Nanobody variants against an N-acetyltransferase domain-containing protein

Target sequence: MSIEYKINHPITADQFISLLADSTLGERRPIQDRDCMMGMISNSNLTVSAWDSEKLVGISRCMTDFHYACYLSDLAVSEKYQKLGIGKRLQILTQDQLGPRCKLILIAAPAANSYYEQIGFSNNPRCWVLERDASIHS

Starting nanobody, numbered sequentially rather than by an antibody scheme: EVQLQASGGGLVQPGGSLRLSCAASGITVSNYIMSWYRQAPGKQREVVATIPIAGIAHYQDSVEGRFTISRDMAKNTVYLQMNSLKPEDTAVYFCNARESRADPREYWGQGTQVTVSS

Co-folded model of the target and the binder:
């Protein structure tokens, strides 16, 4: 099995949806909403993708300025390809694209907290989320 | 079979400029993380500029604002434009390419000497 990694390689919405559906992340993304999925892939400015021949088997999808902040929105590895170090390699390659002051920021699924700590992330309790249907109060 | 041919070094006065070139064969420079390293006498080799595959360059603090790394896809060549040169920039400069595979390999060019003499 030979895994090839690509930086900003074109990915179709169908490939992205299929990968998420084949991974645990699919349950936490609106993969039934094709317009949303197309928007997510088309408006990301940094992706690292893992390929088994022509099959997309992993992705790191980010929005970043490259200099100070990189938000890693989706880290997904196809279930059949897990425990082969692909997720870690995707993150290393993501960080390789970023400048020396650029933080890699994510919101972990609850089950993944210990994983990120083990690979070197620091817990940051100052994350605040405003859901889209909530209002900013006066 | 991968070859990185570094050139453009020389003797220059403080405040001067040089452009280093790294002509690549056996790889396509836009598919690799390309870097310039330097090694001064008695010191360890250190990275001074990197242009990742995504294309957003970054620099060692001591050269930022003075050095610019760039790629010419038509010539398959990486450049280091060095302006406002200082005596502490004196070193042998090396071009480096790093793969994006799961088990990445590095390739090195031979060095080119840069001497900034006061």
């Amino acid at each position: 099995m030979s895994i090839e990694y690509k930086i900003n390689h074109p990915i179709t919405a169908d490939q992205f949806i299929s990968l998420l559906a084949d991974s645990t992340l699919g349950e936490r993304r609106p993969i039934q909403d094709r317009d949303c999925m197309m928007g997510m892939i088309s408006n990301s400015n940094l992706t690292v993708s893992a390929w088994d021949s022509e099959k997309l088997v992993g992705i790191s999808r980010c929005m970043t300025d490259f200099h100070y902040a990189c938000y890693l929105s989706d880290l997904a590895v196809s279930e059949k390809y897990q425990k082969l170090g692909i997720g870690k390699r995707l993150q290393i390659l993501t960080q390789d694209q970023l400048g020396p002051r650029c933080k890699l920021i994510l919101i972990a699924a609850p089950a993944a907290n210990s994983y990120y700590e083990q690979i070197g992330f620091s817990n940051n309790p100052r994350c605040w989320v405003l859901e889209r249907d909530a209002s900013i109060h006066s | 079979e991968v070859q990185l041919q570094a050139s453009g070094g020389g003797l220059v006065q403080p405040g001067g400029s040089l452009r280093l070139s790294c002509a690549a064969s056996g790889i396509t420079v836009s598919n690799y993380i390309m870097s310039w390293y330097r090694q001064a006498p008695g010191k360890q080799r250190e990275v001074v500029a990197t242009i990742p595959i995504a294309g957003i360059a970054h620099y060692q603090d001591s050269v930022e604002g003075r050095f610019t790394i760039s790629r010419d896809m038509a010539k398959n060549t990486v450049y280091l434009q060095m302006n406002s040169l200082k005596p502490e920039d004196t070193a042998v400069y090396f071009c480096n390419a790093r793969e994006s595979r799961a088990d990445p390999r590095e390739y090195w060019g031979q060095g080119t000497q840069v001497t900034v003499s006061s």

Every structure and binding outcome here is a computed prediction, not a measurement.

1. Q: The binder's Ile53, in CDR2, rests against target Ile7 and hydrogen-bonds through its backbone to target Gln97. Is I53V predicted to exceed, match or fall short of the starting design's binding? A: Exceed it, so this becomes the running best. Val53 keeps both contacts, but the binder shifts. In CDR3, Ser100 and Arg101 now hydrogen-bond to target Asp96, while Arg98 loses its salt bridge there, Ser100 leaves target Tyr5 and Pro104 leaves target Arg89. The smaller side chain may allow a better overall seating.

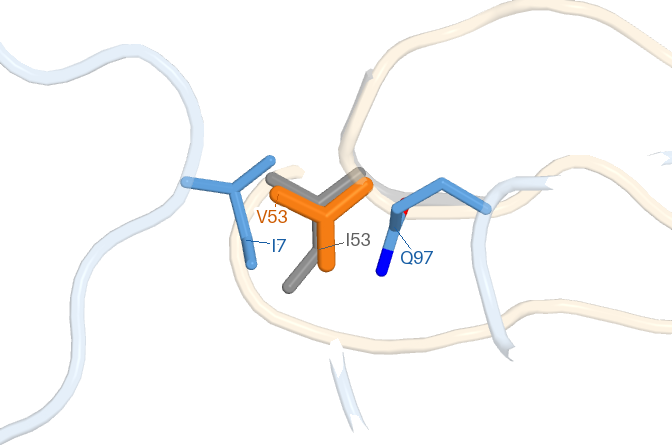
I53V beside target Ile7 and Gln97, with the old side chain gray, the new one orange and target residues blue. These views use one predicted model apiece and draw its polar contacts as dashes; the text follows the consensus of the predictions, so the two can differ.

2. Q: The binder's Asp103, in CDR3, only grazes target Arg89. Does predicted binding get worse or better with D103Y? A: Much worse, most likely, and the mutation is dropped. The variant cannot be placed reliably on the target. A bulky, neutral ring may suit the space near a positive arginine less well than a small acid does.

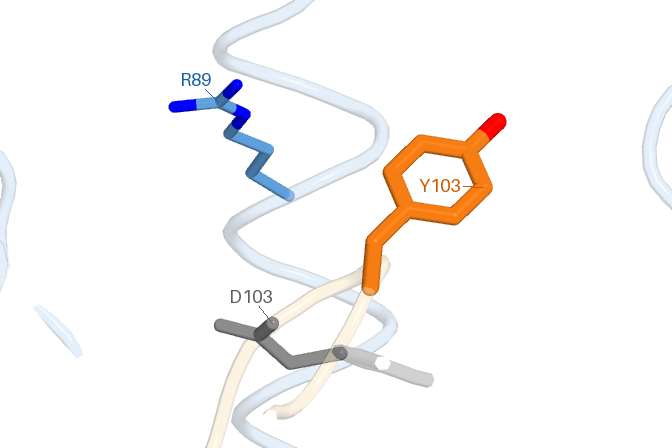
D103Y with target Arg89.

3. Q: The binder's Ile56, in CDR2, leans on target Phe66, while Ser100 and Arg101 hydrogen-bond to target Asp96. Is I56V/S100G/R101S predicted to strengthen or weaken binding? A: Predicted to weaken it greatly, so the running best stands. No dependable arrangement emerges. Glycine removes the serine hydroxyl and could loosen the loop, but the effects of the three mutations cannot be separated.

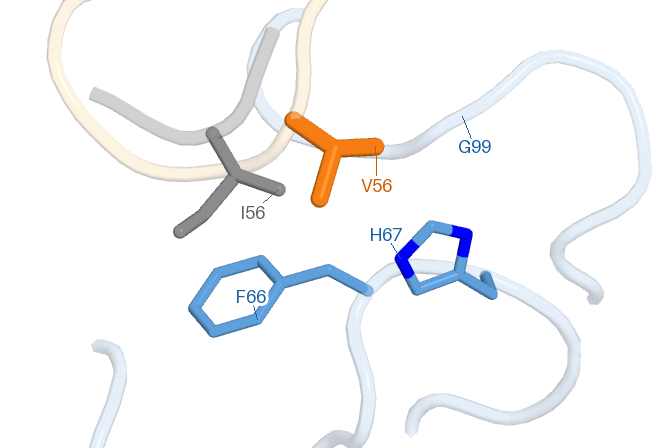
I56V with target Phe66, His67 and Gly99.

4. Q: The binder's Pro52, in CDR2, touches target Gln97, Arg101 holds target Asp96, and Asp103 brushes target Arg89. Would you expect P52D/R101N/D103L to help the binder engage? A: No, it should hinder engagement severely, and none of it is kept. The model finds no convincing fit. Placing an acid near target Asp96 while removing one near Arg89 may mismatch the charges at both spots.

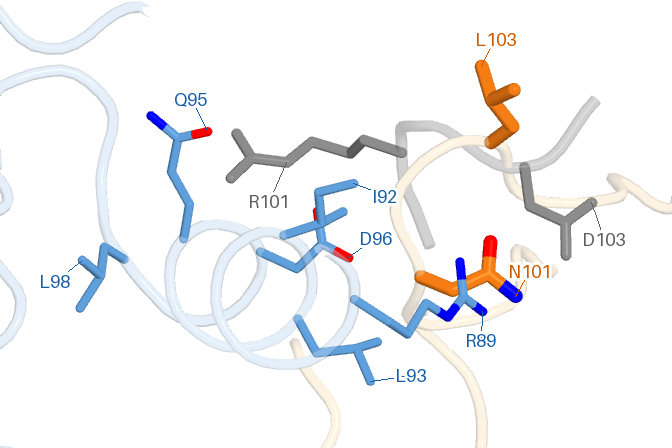
R101N and D103L laid onto the earlier design's pose, with target residues including Arg89, Leu93 and Asp96.

5. Q: The binder's Ala54, in CDR2, sits against target Gln97 and bonds to it through the backbone, while Asp103 lies at the edge of target Arg89. Is A54N/D103G predicted to retain, exceed or fall short of the running best's binding? A: Fall far short, and it is discarded. Its position on the target is uncertain. Asparagine may crowd a close backbone contact, and glycine removes the acid near Arg89; either could be responsible.

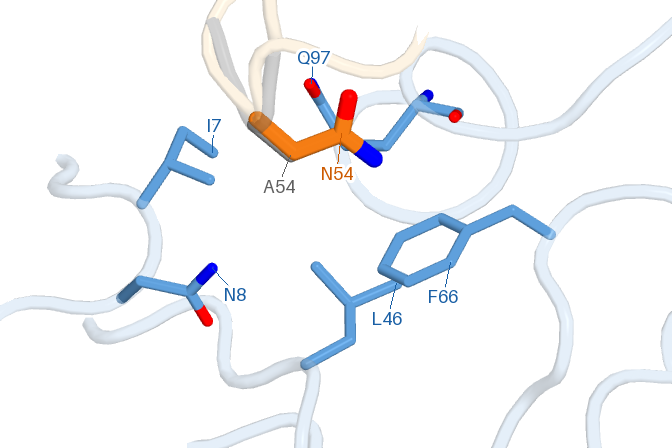
A54N laid onto the earlier design's pose, with target residues including Ile7, Phe66 and Gln97.

6. Q: The binder's Pro52 lies against target Gln97. Does modelled binding get worse or better with P52V? A: Most likely neither, so proline stays. Val52 makes the same contact, while the binder's His58 gains a hydrogen bond to the backbone of target Gln97 and loses touch with target Pro100. A compact nonpolar side chain seems sufficient here.

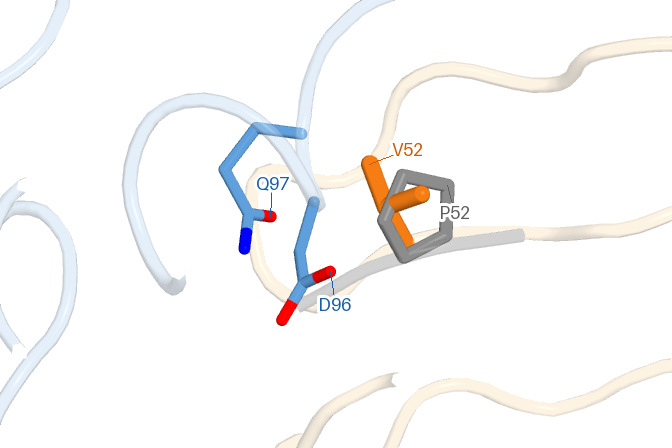
P52V with target Asp96 and Gln97.

7. Q: In the binder's CDR2, Val53 contacts target Ile7 and Gln97, Ile56 meets target Phe66, and His58 lies over target Gly99 and Pro100. Is V53I/I56V/H58F predicted to strengthen or weaken binding? A: Predicted to strengthen it, and all three mutations enter the running best. The restored Ile53 keeps the same partners, and Val56 adds target His67. Phe58 spreads across target Phe66, His67, Leu98, Gly99 and Pro100, and the binder's Arg101 gains a hydrogen bond to the backbone of target Asp96. A nonpolar ring plausibly suits this largely hydrophobic loop surface, although its contribution is not isolated.

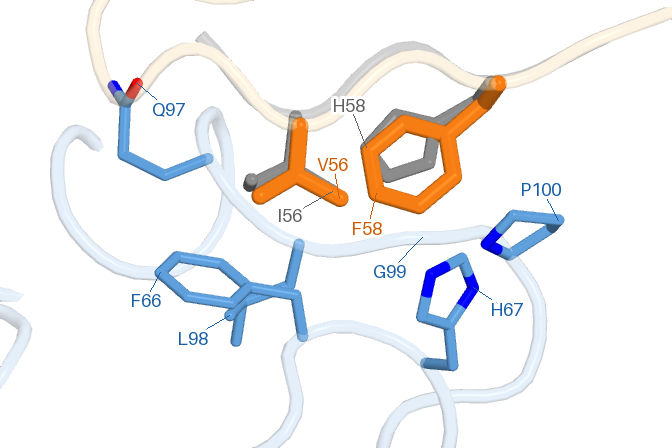
H58F and I56V with target Phe66, His67 and Gln97 through Pro100.

8. Q: The binder's Val56 touches target Phe66 and His67, Phe58 covers those and Leu98 through Pro100, and Arg101 hydrogen-bonds to target Asp96. Would you expect V56I/F58L/R101F to help engagement? A: No, it should hinder it, and the running best is unchanged. Ile56 touches only His67, and Leu58 scarcely reaches Gly99 and Pro100. Phe101 lies against Asp96 without the hydrogen bonds, though the binder's Asp103 gains a salt bridge to target Arg89. The lost coverage at position 58 is one plausible cause.

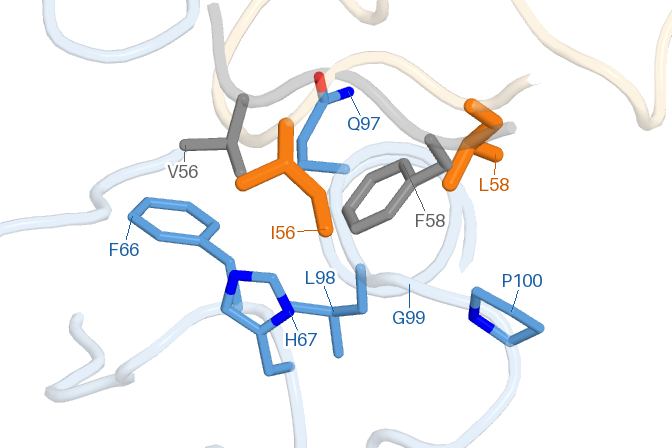
F58L and V56I with target Phe66, His67 and Gln97 through Pro100.

9. Q: The binder's Ile33, in CDR1, presses against target Asp96, and Phe58 spans the target loops around Phe66 and Gly99. Is I33P/F58R expected to retain, exceed or fall short of the running best's binding? A: Fall short by a wide margin, so both mutations are set aside. No trustworthy complex is predicted. Proline could distort the binder's backbone, and arginine brings a charge to a mostly nonpolar patch.

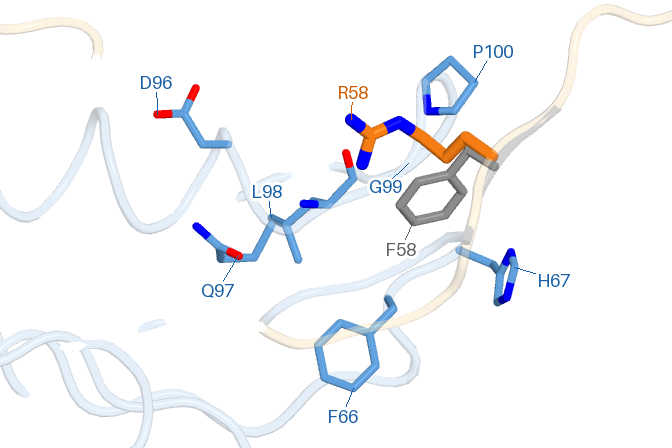
F58R laid onto the earlier design's pose, with target residues including Phe66, His67, Leu98 and Pro100.

10. Q: The binder's Arg101 lies against target Asp96 and hydrogen-bonds with it, while Glu106, also in CDR3, has no steady target contact. Does predicted binding get worse or better with R101F/E106Q? A: Better, most likely, making this the running best. Phe101 still lies against Asp96 and bonds to it through its own backbone, and Gln106 remains without a steady partner. The binder's Ala102 now meets target Ile92, and Asp103 forms a salt bridge with target Arg89. CDR3 may settle better along this target helix, but either mutation could contribute.

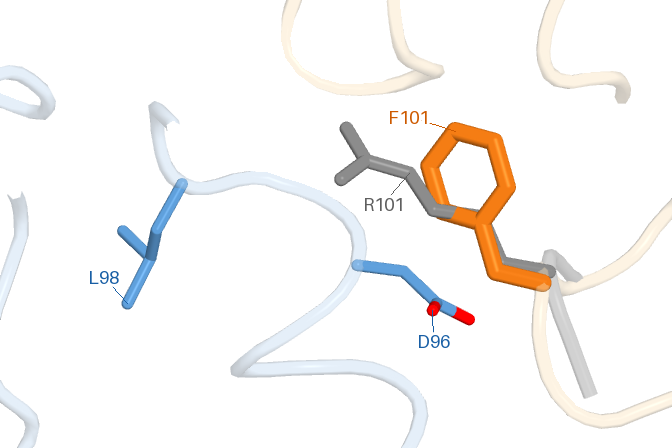
R101F with target Asp96 and Leu98.

11. Q: The binder's Pro52 touches target Gln97, and Ile53 contacts target Ile7 and Gln97. Is P52F/I53V predicted to strengthen or weaken binding? A: Predicted to weaken it sharply, and neither mutation is kept. Phe52 reaches target Asp96 as well as Gln97, and Val53 keeps its partners. However, the binder's Ala54 trades its packing against Gln97 for target Phe66, Phe58 loses target Leu98, and Ala102 loses target Ile92. Since valine at 53 served earlier, the suspicion is that the large ring at 52 displaces its neighbors.

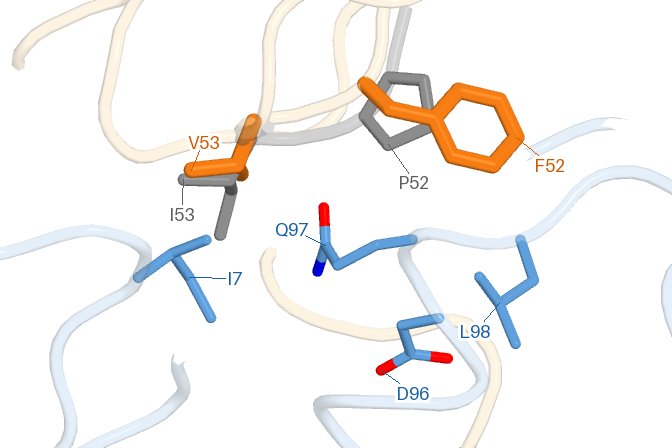
P52F and I53V with target Ile7, Asp96, Gln97 and Leu98.

12. Q: The binder's Pro52 meets target Gln97, Phe58 covers the target's Phe66 and Gly99 loops, and Phe101 lies on target Asp96. Would you expect P52V/F58M/F101M to help engagement? A: No, it should hinder it, so the running best holds. Val52 and Met101 preserve their positions' contacts, but Met58 reaches only target Leu98 and Gly99, and the binder's Ala102 loses target Ile92. P52V was neutral earlier, which suggests that losing one or both rings is the cost.

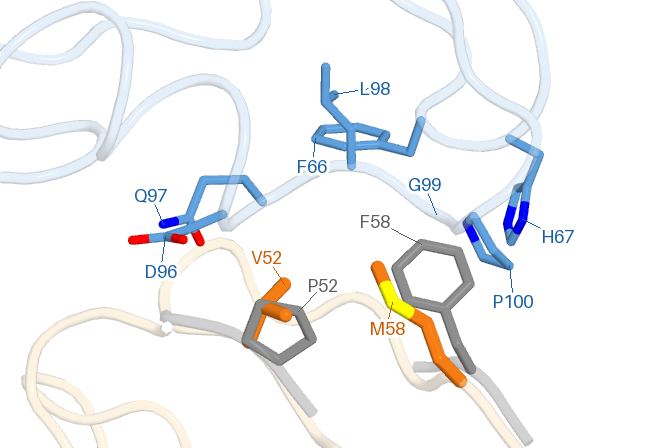
F58M and P52V with target Phe66, His67 and Asp96 through Pro100.

13. Q: In the running best, the binder's Val56 touches target Phe66. Is V56I predicted to retain, exceed or fall short of that design's binding? A: Retain it, and valine stays. Ile56 rests on the same ring, so the extra carbon appears to add little and cost little.

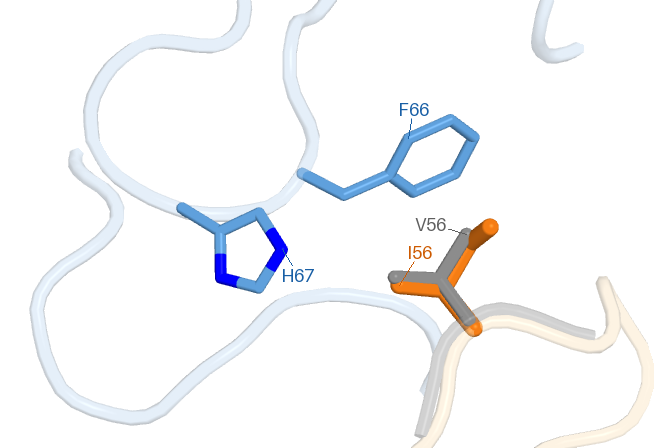
V56I with target Phe66 and His67.

14. Q: The binder's Phe58 covers the target's Phe66 and Gly99 loops, Glu99 in CDR3 skims target Leu93 and Asp96, and Ser100 hydrogen-bonds to Asp96. Does modelled binding get worse or better with F58L/E99H/S100Y? A: Far worse, most likely, and the variant is dropped. It has no reliable placement. Leucine covered little at 58 before, and tyrosine may be too large for the serine's spot, but no single cause is established.

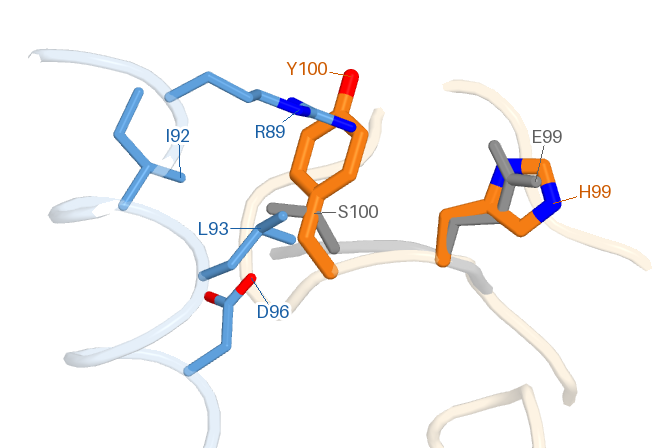
S100Y and E99H laid onto the earlier design's pose, with target Arg89, Ile92, Leu93 and Asp96.

15. Q: The binder's Phe58 lies across target Phe66, His67 and Leu98 through Pro100, and Ser100 bonds to target Asp96. Is F58M/S100R predicted to strengthen or weaken binding? A: Predicted to weaken it drastically, so neither is carried forward. The model cannot settle on a complex. Arginine might seem a natural partner for Asp96, but it may not fit where serine does, and the ring at 58 is lost too.

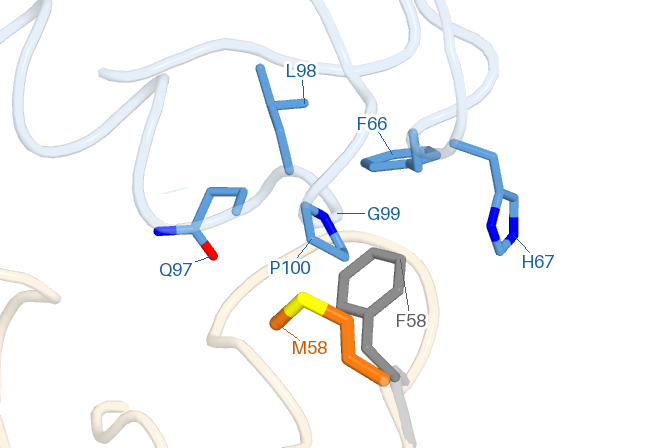
F58M laid onto the earlier design's pose, with target Phe66, His67 and Gln97 through Pro100.

16. Q: The binder's Ser100 donates a hydrogen bond to target Asp96. Would you expect S100N to help engagement? A: No, it should hinder it badly, and serine stays. Asn100 makes only glancing contact with target Arg89, Leu93 and Asp96, and the hydrogen bond is gone. The binder's Ala102 also loses target Ile92, and Asp103 loses its salt bridge to Arg89. This lone mutation suggests that the small hydroxyl side chain helps position the neighboring stretch of CDR3.

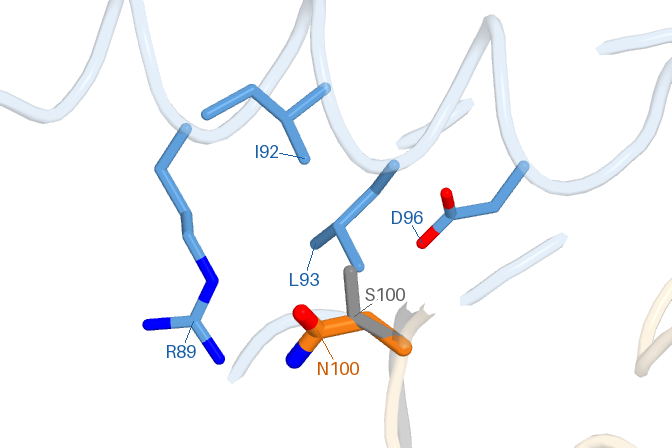
S100N with target Arg89, Ile92, Leu93 and Asp96.

The best design overall is variant 10, which differs from the start by I56V/H58F/R101F/E106Q. It is predicted to bind far better than the starting nanobody, with a confidently modelled interface.

Final sequence: EVQLQASGGGLVQPGGSLRLSCAASGITVSNYIMSWYRQAPGKQREVVATIPIAGVAFYQDSVEGRFTISRDMAKNTVYLQMNSLKPEDTAVYFCNARESFADPRQYWGQGTQVTVSS

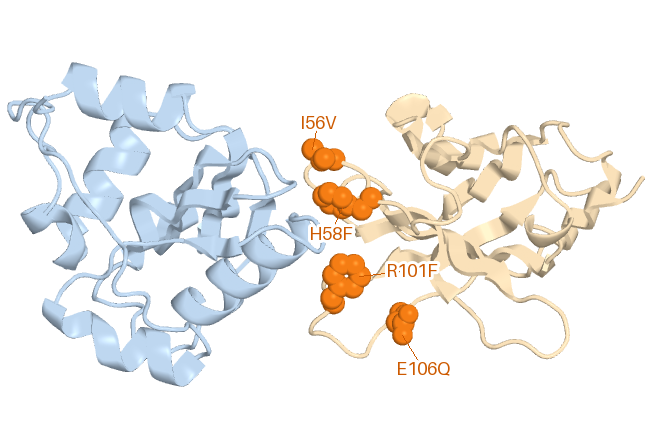
The whole final complex, with the target pale blue, the binder pale orange and side chains that differ from the start as orange spheres.

The predictions favor a binder that grips the target helix at Asp96 and Gln97 and covers the neighboring loops. Target Gln97 takes backbone hydrogen bonds from binder positions 53 and 54, with isoleucine or valine at 53 resting on target Ile7. Compact side chains are favored on either side: proline or valine at 52 and alanine at 54. Valine or isoleucine at 56 suits target Phe66, while phenylalanine at 58 gives the broadest coverage of target Phe66, His67 and Leu98 through Pro100.

Around target Asp96, the favored binder has Ile33, a hydrogen bond from Ser100 and a backbone bond from position 101, where a positive charge is not required and phenylalanine fits. Its Ala102 meets target Ile92, and Asp103 pairs with target Arg89.

The clearest changes to avoid are asparagine at 100 and tyrosine at 103, each predicted to be very damaging alone. Every other replacement at those positions, every replacement of Phe58, and a ring or acid at 52 also fare poorly in the predictions, though only in combination with other mutations.